# Shaping a nanobody against threonyl-tRNA synthetase

A histidine, whose ring can both pack and form hydrogen bonds, stood on a helix of the target, threonyl-tRNA synthetase from Alphaproteobacteria. About a turn to one side lay a nonpolar valine, and a turn to the other a charged glutamate.

Target sequence: MITGPLCRAARALVEWPRDHLANVSGVNVEAIADFEMRKLDPGVEARVKLQHALEQGGALFLPEGNDGLGVRLKFRQRDVRQINRLENEGGPVGEDDI

Starting nanobody: QVQLVESGGGLVQAGGSLRLSCAASGSSISLYTVGWYRQAPGKQRDFLAVIFSSGSTEYADSVKGRFTISRDNAKNTAYLQMNSLKVEDTAVYYCAALEGNSFLFAYWGQGTQVTVSS

Residues are numbered sequentially along each chain, not by an antibody scheme. Initially, the nanobody met target His52 with Thr33 of CDR1, Phe52 of CDR2, and Leu98 and Gly100 of CDR3. Its Phe47, Val50 and Phe52 lay against target Val48, while its Glu58 formed a salt bridge with target Arg47. All structures were computer models, and the effects on binding were predicted from them rather than measured.

## 1. S54Y

The S54Y substitution in CDR2 gave a predicted loss of affinity relative to the starting design. Binder Ser54 had hydrogen-bonded to target Glu55, whereas the mutant could not be placed reliably on the target. Tyrosine also has a hydroxyl, but its ring probably held that group too far out to replace serine's.

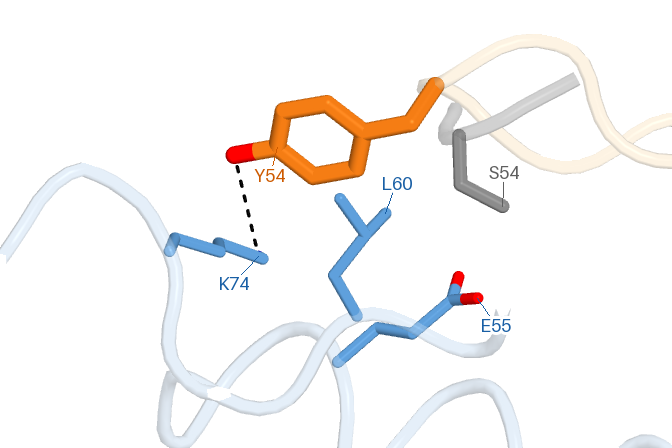
S54Y near target Glu55, Leu60 and Lys74, with the old side chain in gray, the new one in orange and target residues in blue. Throughout, dashed lines are the polar contacts of just the one model drawn; the description keeps to bonds found in a majority of the models.

## 2. T33Q

Predicted affinity was lower with T33Q in CDR1. Binder Thr33 had both rested against target His52 and hydrogen-bonded to it, and no dependable binding mode emerged with glutamine. A short, branched side chain may have suited this close approach better than a long, flexible amide.

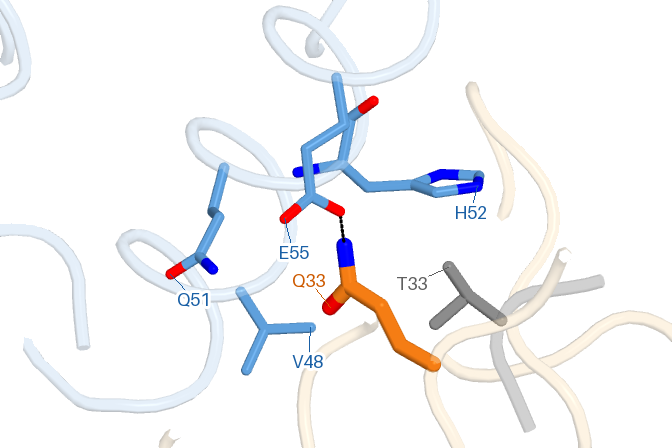
T33Q beside target Val48, Gln51, His52 and Glu55.

## 3. F52G/L98D

Combining F52G with L98D produced a predicted loss. Binder Phe52 had spanned target Val48, Gln51, His52 and Glu55, and binder Leu98 had leaned on His52. The mutant's position was uncertain. Removing the ring or putting a charge in place of leucine could each have spoiled the packing along the helix.

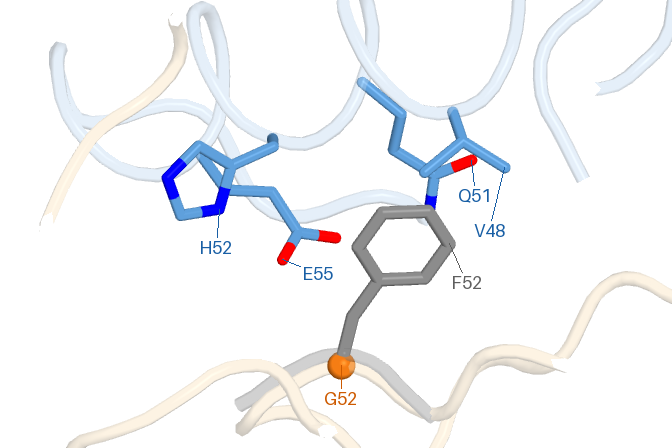
F52G, overlaid on the earlier design's pose, with target Val48, Gln51, His52 and Glu55.

## 4. F52S/G100L

The F52S/G100L mutant had lower predicted affinity, so the starting design remained the current lead. No convincing complex was obtained. Serine was probably too small to cover the helix as binder Phe52 had, and leucine may have strained CDR3 where the Gly100 backbone had hydrogen-bonded to target His52. These effects could not be separated.

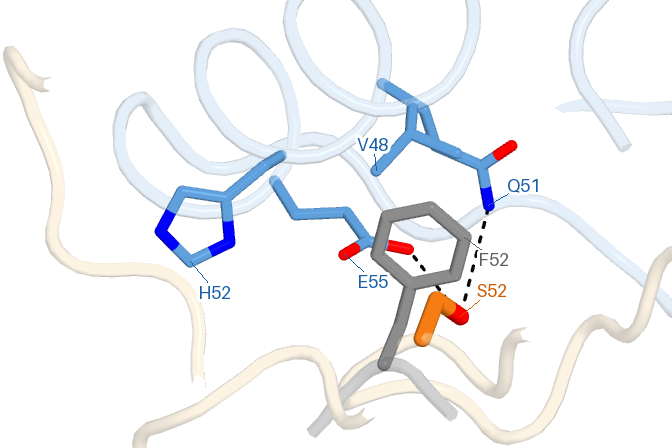
F52S facing target Val48, Gln51, His52 and Glu55.

## 5. F103K/L104T

F103K/L104T in CDR3 brought a predicted gain and became the current lead. Binder Phe103 had only grazed target Lys49, but Lys103 lay along target Asn23, Ser25 and Gly26 and hydrogen-bonded to the Asn23 backbone. Lysine, with a long stem and a donor at its tip, is well suited to reaching exposed carbonyls.

Binder position 104 had no persistent contact before or after, and the salt bridge from binder Glu58 to target Arg47 was lost. The contacts pointed toward the lysine, although neither substitution was tested alone.

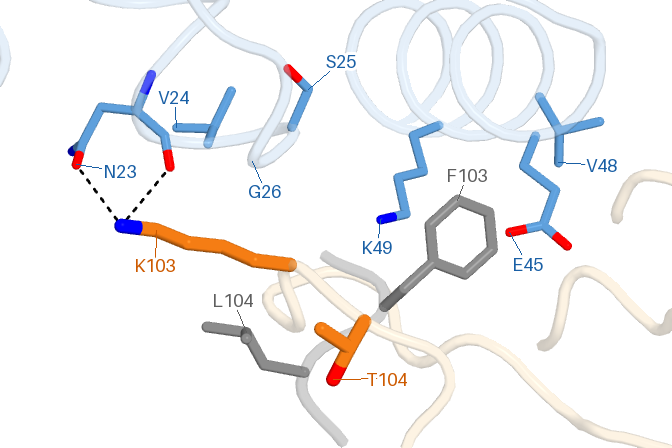
F103K/L104T with nearby target residues, including Asn23, Ser25, Gly26 and Lys49.

## 6. F52Q/K103L

A large predicted loss followed F52Q/K103L. Glutamine replaced the binder ring that had covered target Val48, Gln51 and His52, while leucine lacked the amino group with which Lys103 could bond to the backbone of target Asn23. Either change might have been responsible, and the mutant yielded no trustworthy geometry to inspect.

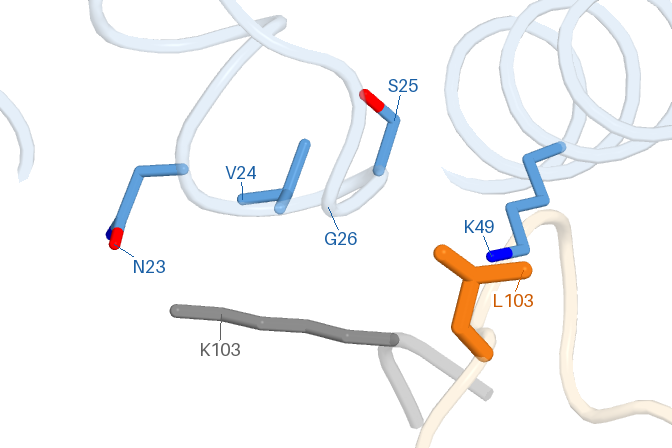
K103L, overlaid on the earlier design's pose, near target Asn23, Val24, Ser25, Gly26 and Lys49.

## 7. V50M

With V50M in CDR2, predicted affinity was much lower. Binder Val50 had nestled against target Val48, but the methionine mutant found no well-defined placement. Both side chains are nonpolar, so the difficulty probably lay in methionine's extra length or the loss of valine's compact shape.

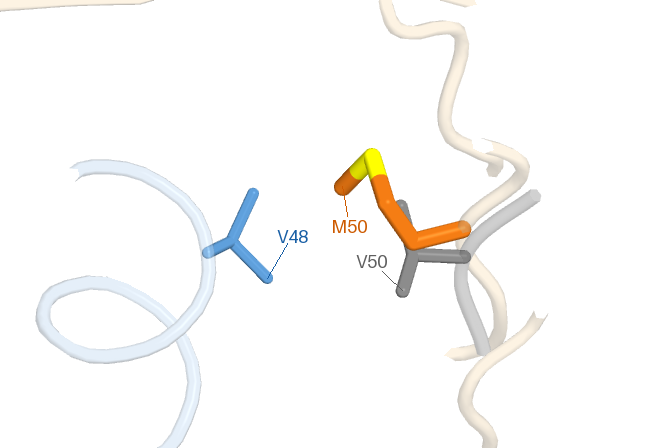
V50M opposite target Val48.

## 8. S54T

S54T left predicted affinity essentially unchanged and was not carried forward. Binder Thr54 kept serine's hydrogen bond to target Glu55 and added packing against Glu55 and Leu60. Together with S54Y, this suggested that a hydroxyl close to the backbone mattered more here than added bulk.

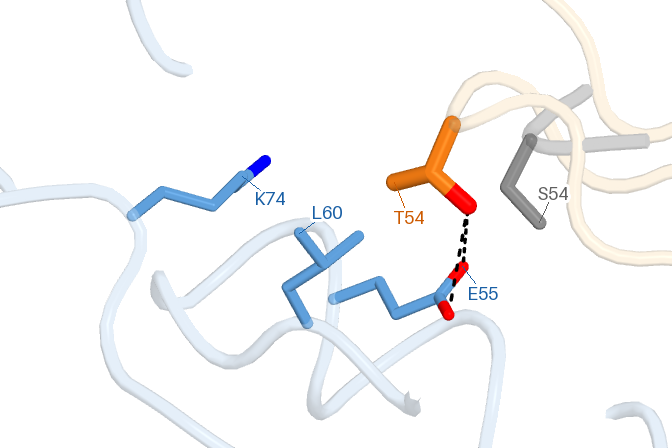
S54T beside target Glu55, Leu60 and Lys74.

## 9. S56T/L98Y

Predicted affinity rose with S56T/L98Y, and both substitutions entered the current lead. Whereas binder Leu98 had contacted target His52, Tyr98 settled against Val48, offering that nonpolar side chain a broad ring. Binder Thr56, like the serine before it, brushed target Gln51 and Phe61, and now also skimmed Glu55 and Leu60. Binder Lys103 lost its packing with target Ser25. The tyrosine contact was a plausible source of the gain, but its contribution was not isolated.

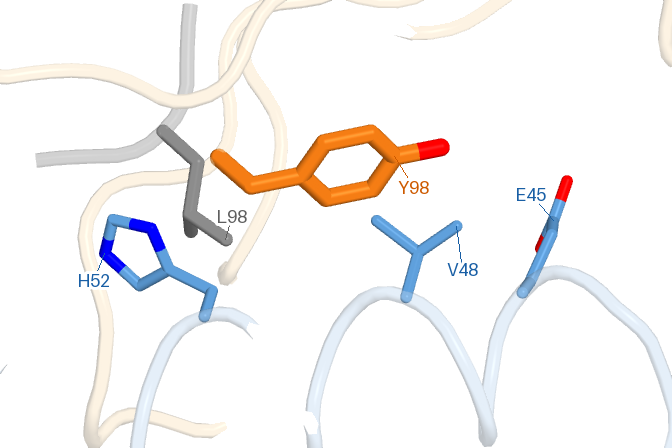
L98Y near target Glu45, Val48 and His52.

## 10. V50F/F105Q

The V50F/F105Q mutant showed a predicted loss. Binder Phe50 retained valine's contact with target Val48 and also reached Met1 and Val44, while binder position 105 made no lasting contact with either side chain. The wider reach of the ring therefore did not explain the outcome.

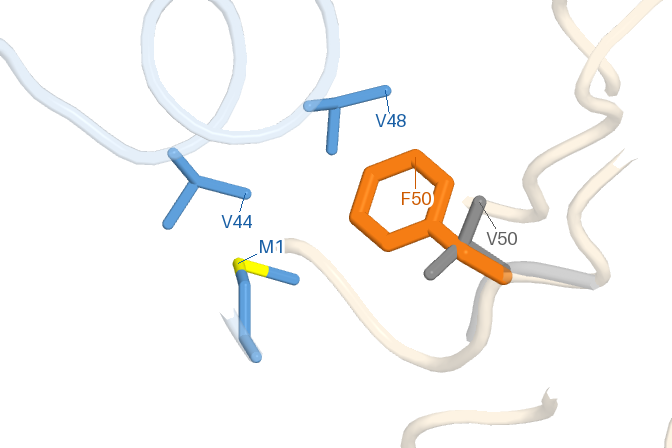
V50F among target Met1, Val44 and Val48.

## 11. F52Y/N101D

F52Y/N101D sharply lowered predicted affinity. Binder Tyr52 still packed against target Val48 and Gln51 but lost phenylalanine's contact with Glu55. In CDR3, Asn101 had lightly touched target Asn23 and Val24, and Asp101 brushed only Val24. The salt bridge between binder Glu58 and target Arg47 returned without rescuing the mutant. A poorly accommodated hydroxyl or the new negative charge could have been costly.

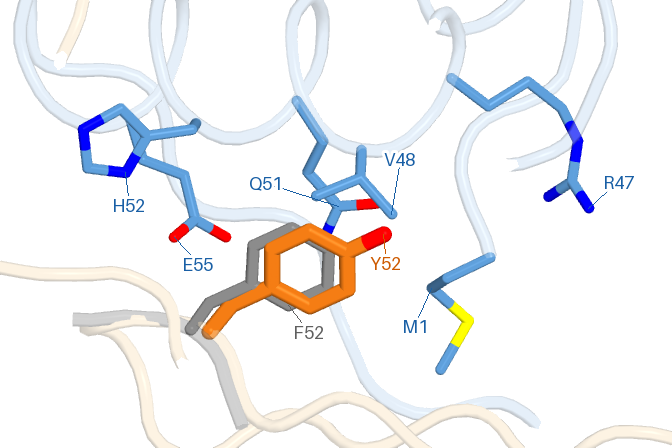
F52Y with surrounding target residues, including Val48, Gln51, His52 and Glu55.

## 12. Y32S/F52N

Pairing Y32S with F52N caused a large predicted loss. Binder Tyr32 had made only glancing contact with target His52, whereas binder Phe52 had lain across Val48, Gln51 and Glu55. The mutant could not be positioned with confidence. Exchanging the well-packed ring for a small amide seemed the likelier cause, though this pair alone could not establish it.

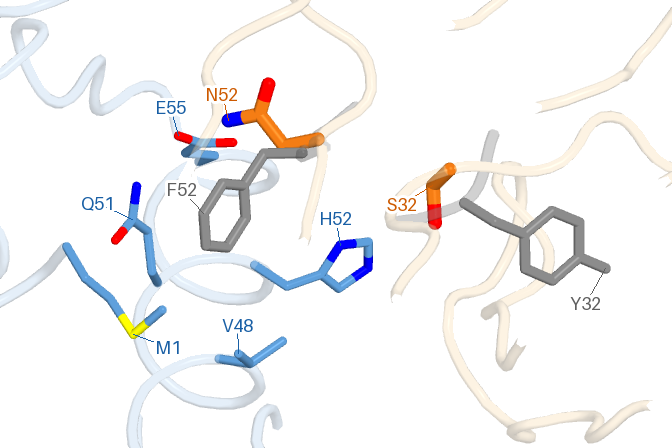
Y32S/F52N, overlaid on the earlier design's pose, near target Val48, Gln51, His52 and Glu55.

## 13. Y98F/S102G

For Y98F/S102G in CDR3, predicted affinity was lower. Binder Phe98 kept the contact with target Val48 and added Glu45. Binder Gly102 formed a backbone-to-backbone hydrogen bond with target Val24, where serine had had no stable partner. These added contacts did not account for the loss, which might have reflected the missing tyrosine hydroxyl or a more flexible loop.

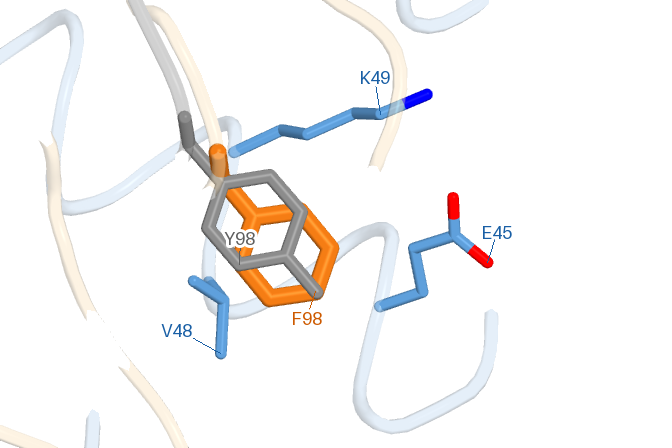
Y98F beside target Glu45, Val48 and Lys49.

## 14. V50L

V50L resulted in a large predicted loss. Binder Val50 had fitted against target Val48, but with leucine no reliable complex emerged. Leucine is only one carbon larger, yet it branches farther from the backbone. As with methionine, nonpolar character was apparently insufficient without a matching shape.

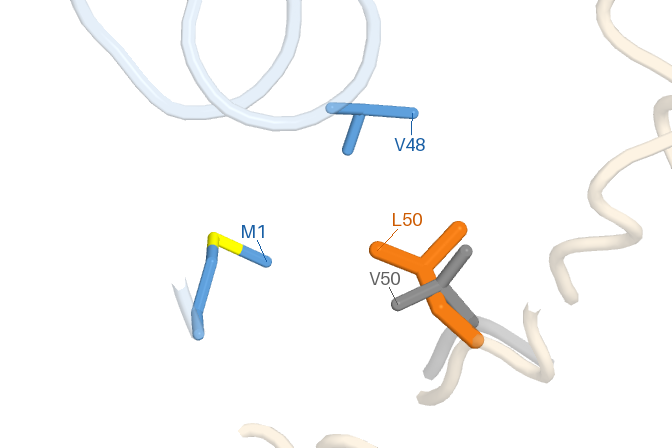
V50L near target Met1 and Val48.

## 15. V50F

On its own, V50F lowered predicted affinity, showing that a loss did not require the earlier F105Q. Binder Phe50 again extended beyond target Val48 to Met1 and Val44. Every larger residue tried here had fared worse than valine, suggesting a preference for a compact side chain. Size was not the whole explanation, however, since phenylalanine cost less than leucine or methionine.

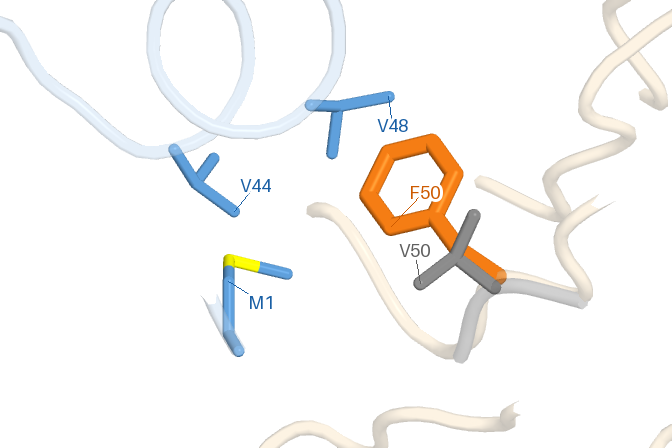
The single substitution V50F with target Met1, Val44 and Val48.

## 16. Y32S

Y32S alone gave a predicted gain and joined the current lead. Binder Ser32 touched target His52 only lightly, as tyrosine had, and also grazed Gln56, but the nanobody as a whole shifted. Binder Ser53 exchanged a hydrogen bond to target Gln56 for one to Glu55, and binder Thr56 gained a hydrogen bond to Gln51 and packing against Pro63. Meanwhile, binder Phe52 lost its contact with target Glu55, and binder Glu58 its hydrogen bond to the Met1 backbone.

Removing a bulky CDR1 ring may have let CDR2 seat more favorably. The result also implicated F52N in the predicted loss of mutant 12.

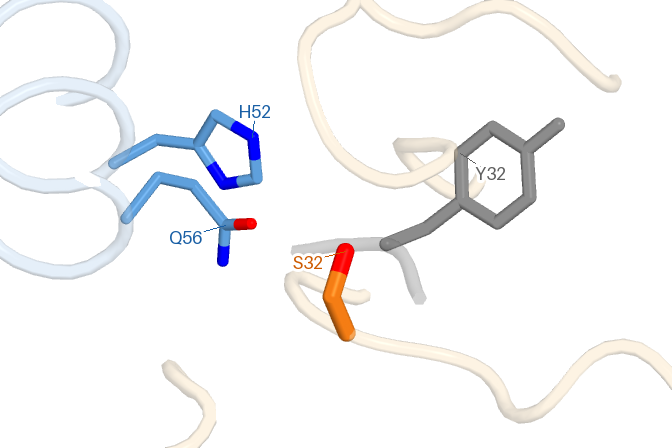
Y32S beside target His52 and Gln56.

## 17. E58I

Predicted affinity fell with E58I in CDR2. In the current lead, binder Glu58 packed against target Met1 and was again paired with Arg47. Isoleucine preserved the Met1 contact but could not form the salt bridge, a likely reason for the loss. Elsewhere, binder Phe52 regained target Glu55, while binder Tyr98 lost Val48.

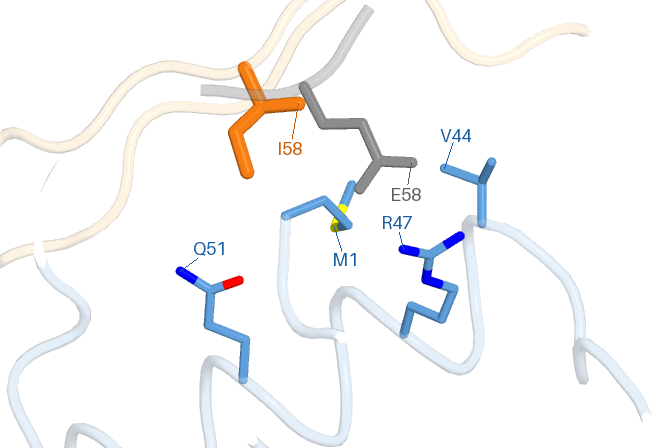
E58I with target Met1, Val44, Arg47 and Gln51.

## 18. E99D

The E99D mutant had higher predicted affinity and became the current lead. Neither acid at binder position 99 engaged the target consistently, but neighboring CDR3 contacts changed. Binder Tyr98 gained packing against target Lys49, and the backbone of binder Lys103 hydrogen-bonded to the same residue. Hydrogen bonds from binder Gly100 to target His52 and from Lys103 to target Asn23 disappeared. Shortening the side chain at constant charge probably acted indirectly, through the loop's conformation.

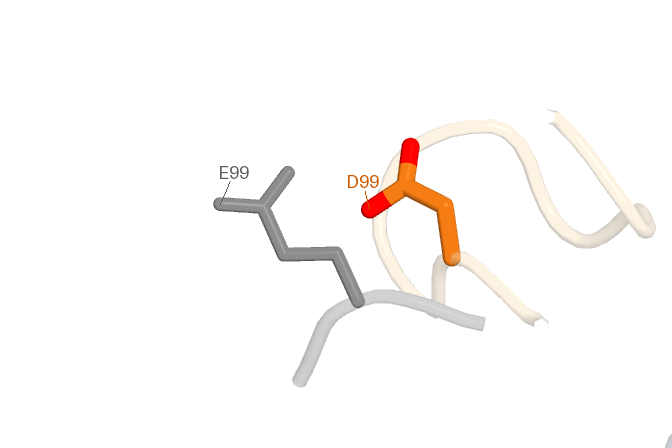
E99D, with no target residue close enough to be drawn.

## 19. F52L/S53G

F52L/S53G led to a large predicted loss and was not retained. Binder Leu52 kept target Gln51 but exchanged Val48 for Met1. Binder Gly53 made no lasting contact, whereas serine had bonded to target Glu55 through both backbone and side chain.

The binder also lost the Thr33 hydrogen bond to target His52, the Ser54 backbone bond to Glu55, and Thr56 packing against Phe61. Its Thr56 now reached target Met1 and its Lys103 regained the Asn23 backbone, but these did not compensate. Together, the substitutions appeared to unsettle the nanobody's hold on the helix.

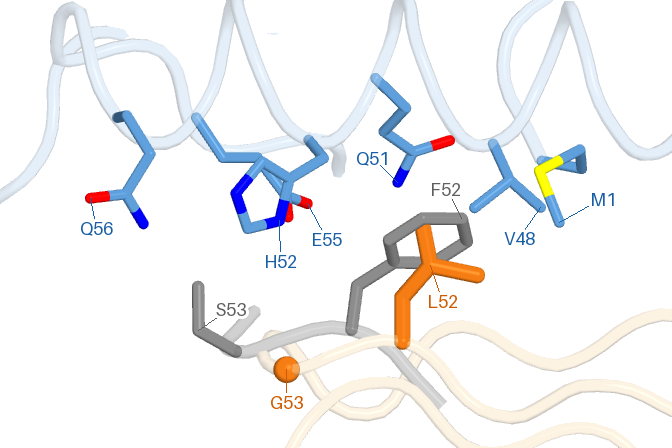
F52L/S53G near target Met1, Val48, Gln51, His52, Glu55 and Gln56.

## The final design and the target's preferences

The best design overall was mutant 18, which carried Y32S/S56T/L98Y/E99D/F103K/L104T. Its predicted affinity was much higher than that of the starting nanobody, and its interface was modelled with confidence.

Final sequence: QVQLVESGGGLVQAGGSLRLSCAASGSSISLSTVGWYRQAPGKQRDFLAVIFSSGTTEYADSVKGRFTISRDNAKNTAYLQMNSLKVEDTAVYYCAAYDGNSKTFAYWGQGTQVTVSS

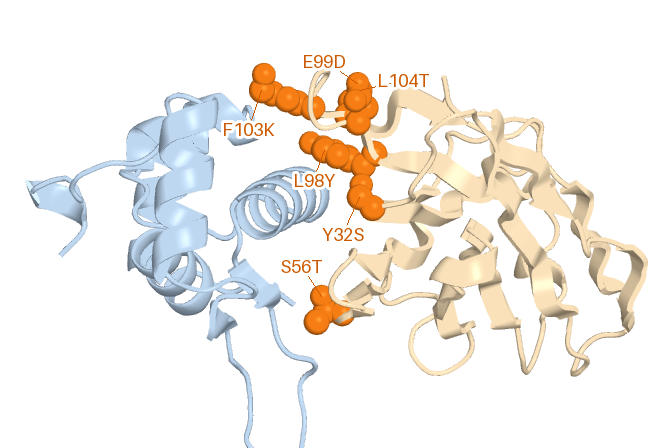
The final complex, with the target in pale blue, the binder in pale orange and side chains that differ from the start as orange spheres.

The predictions favored a nonpolar cluster around target Val48, comprising a compact valine at binder position 50 and the rings of Phe52, Tyr98 and Phe105, with framework Phe47 against target Val44. Beside it, they favored short hydroxyl side chains on the binder: Thr33 for target His52, Ser53 and either serine or threonine at 54 for target Glu55, and Thr56 for target Gln51 and the stretch from Phe61 to Pro63.

Elsewhere, the preferred designs kept an acid at binder position 58 to pair with target Arg47 and laid Lys103 along target Val24 to Gly26. Smaller residues with little direct contact, binder Ser32 and Asp99, also raised predicted affinity.

The predictions argued against enlarging binder Val50, lengthening Thr33, placing tyrosine at 54 or making position 58 nonpolar. They also favored keeping Phe52: every mutant that replaced it showed a predicted loss, although each carried a second substitution.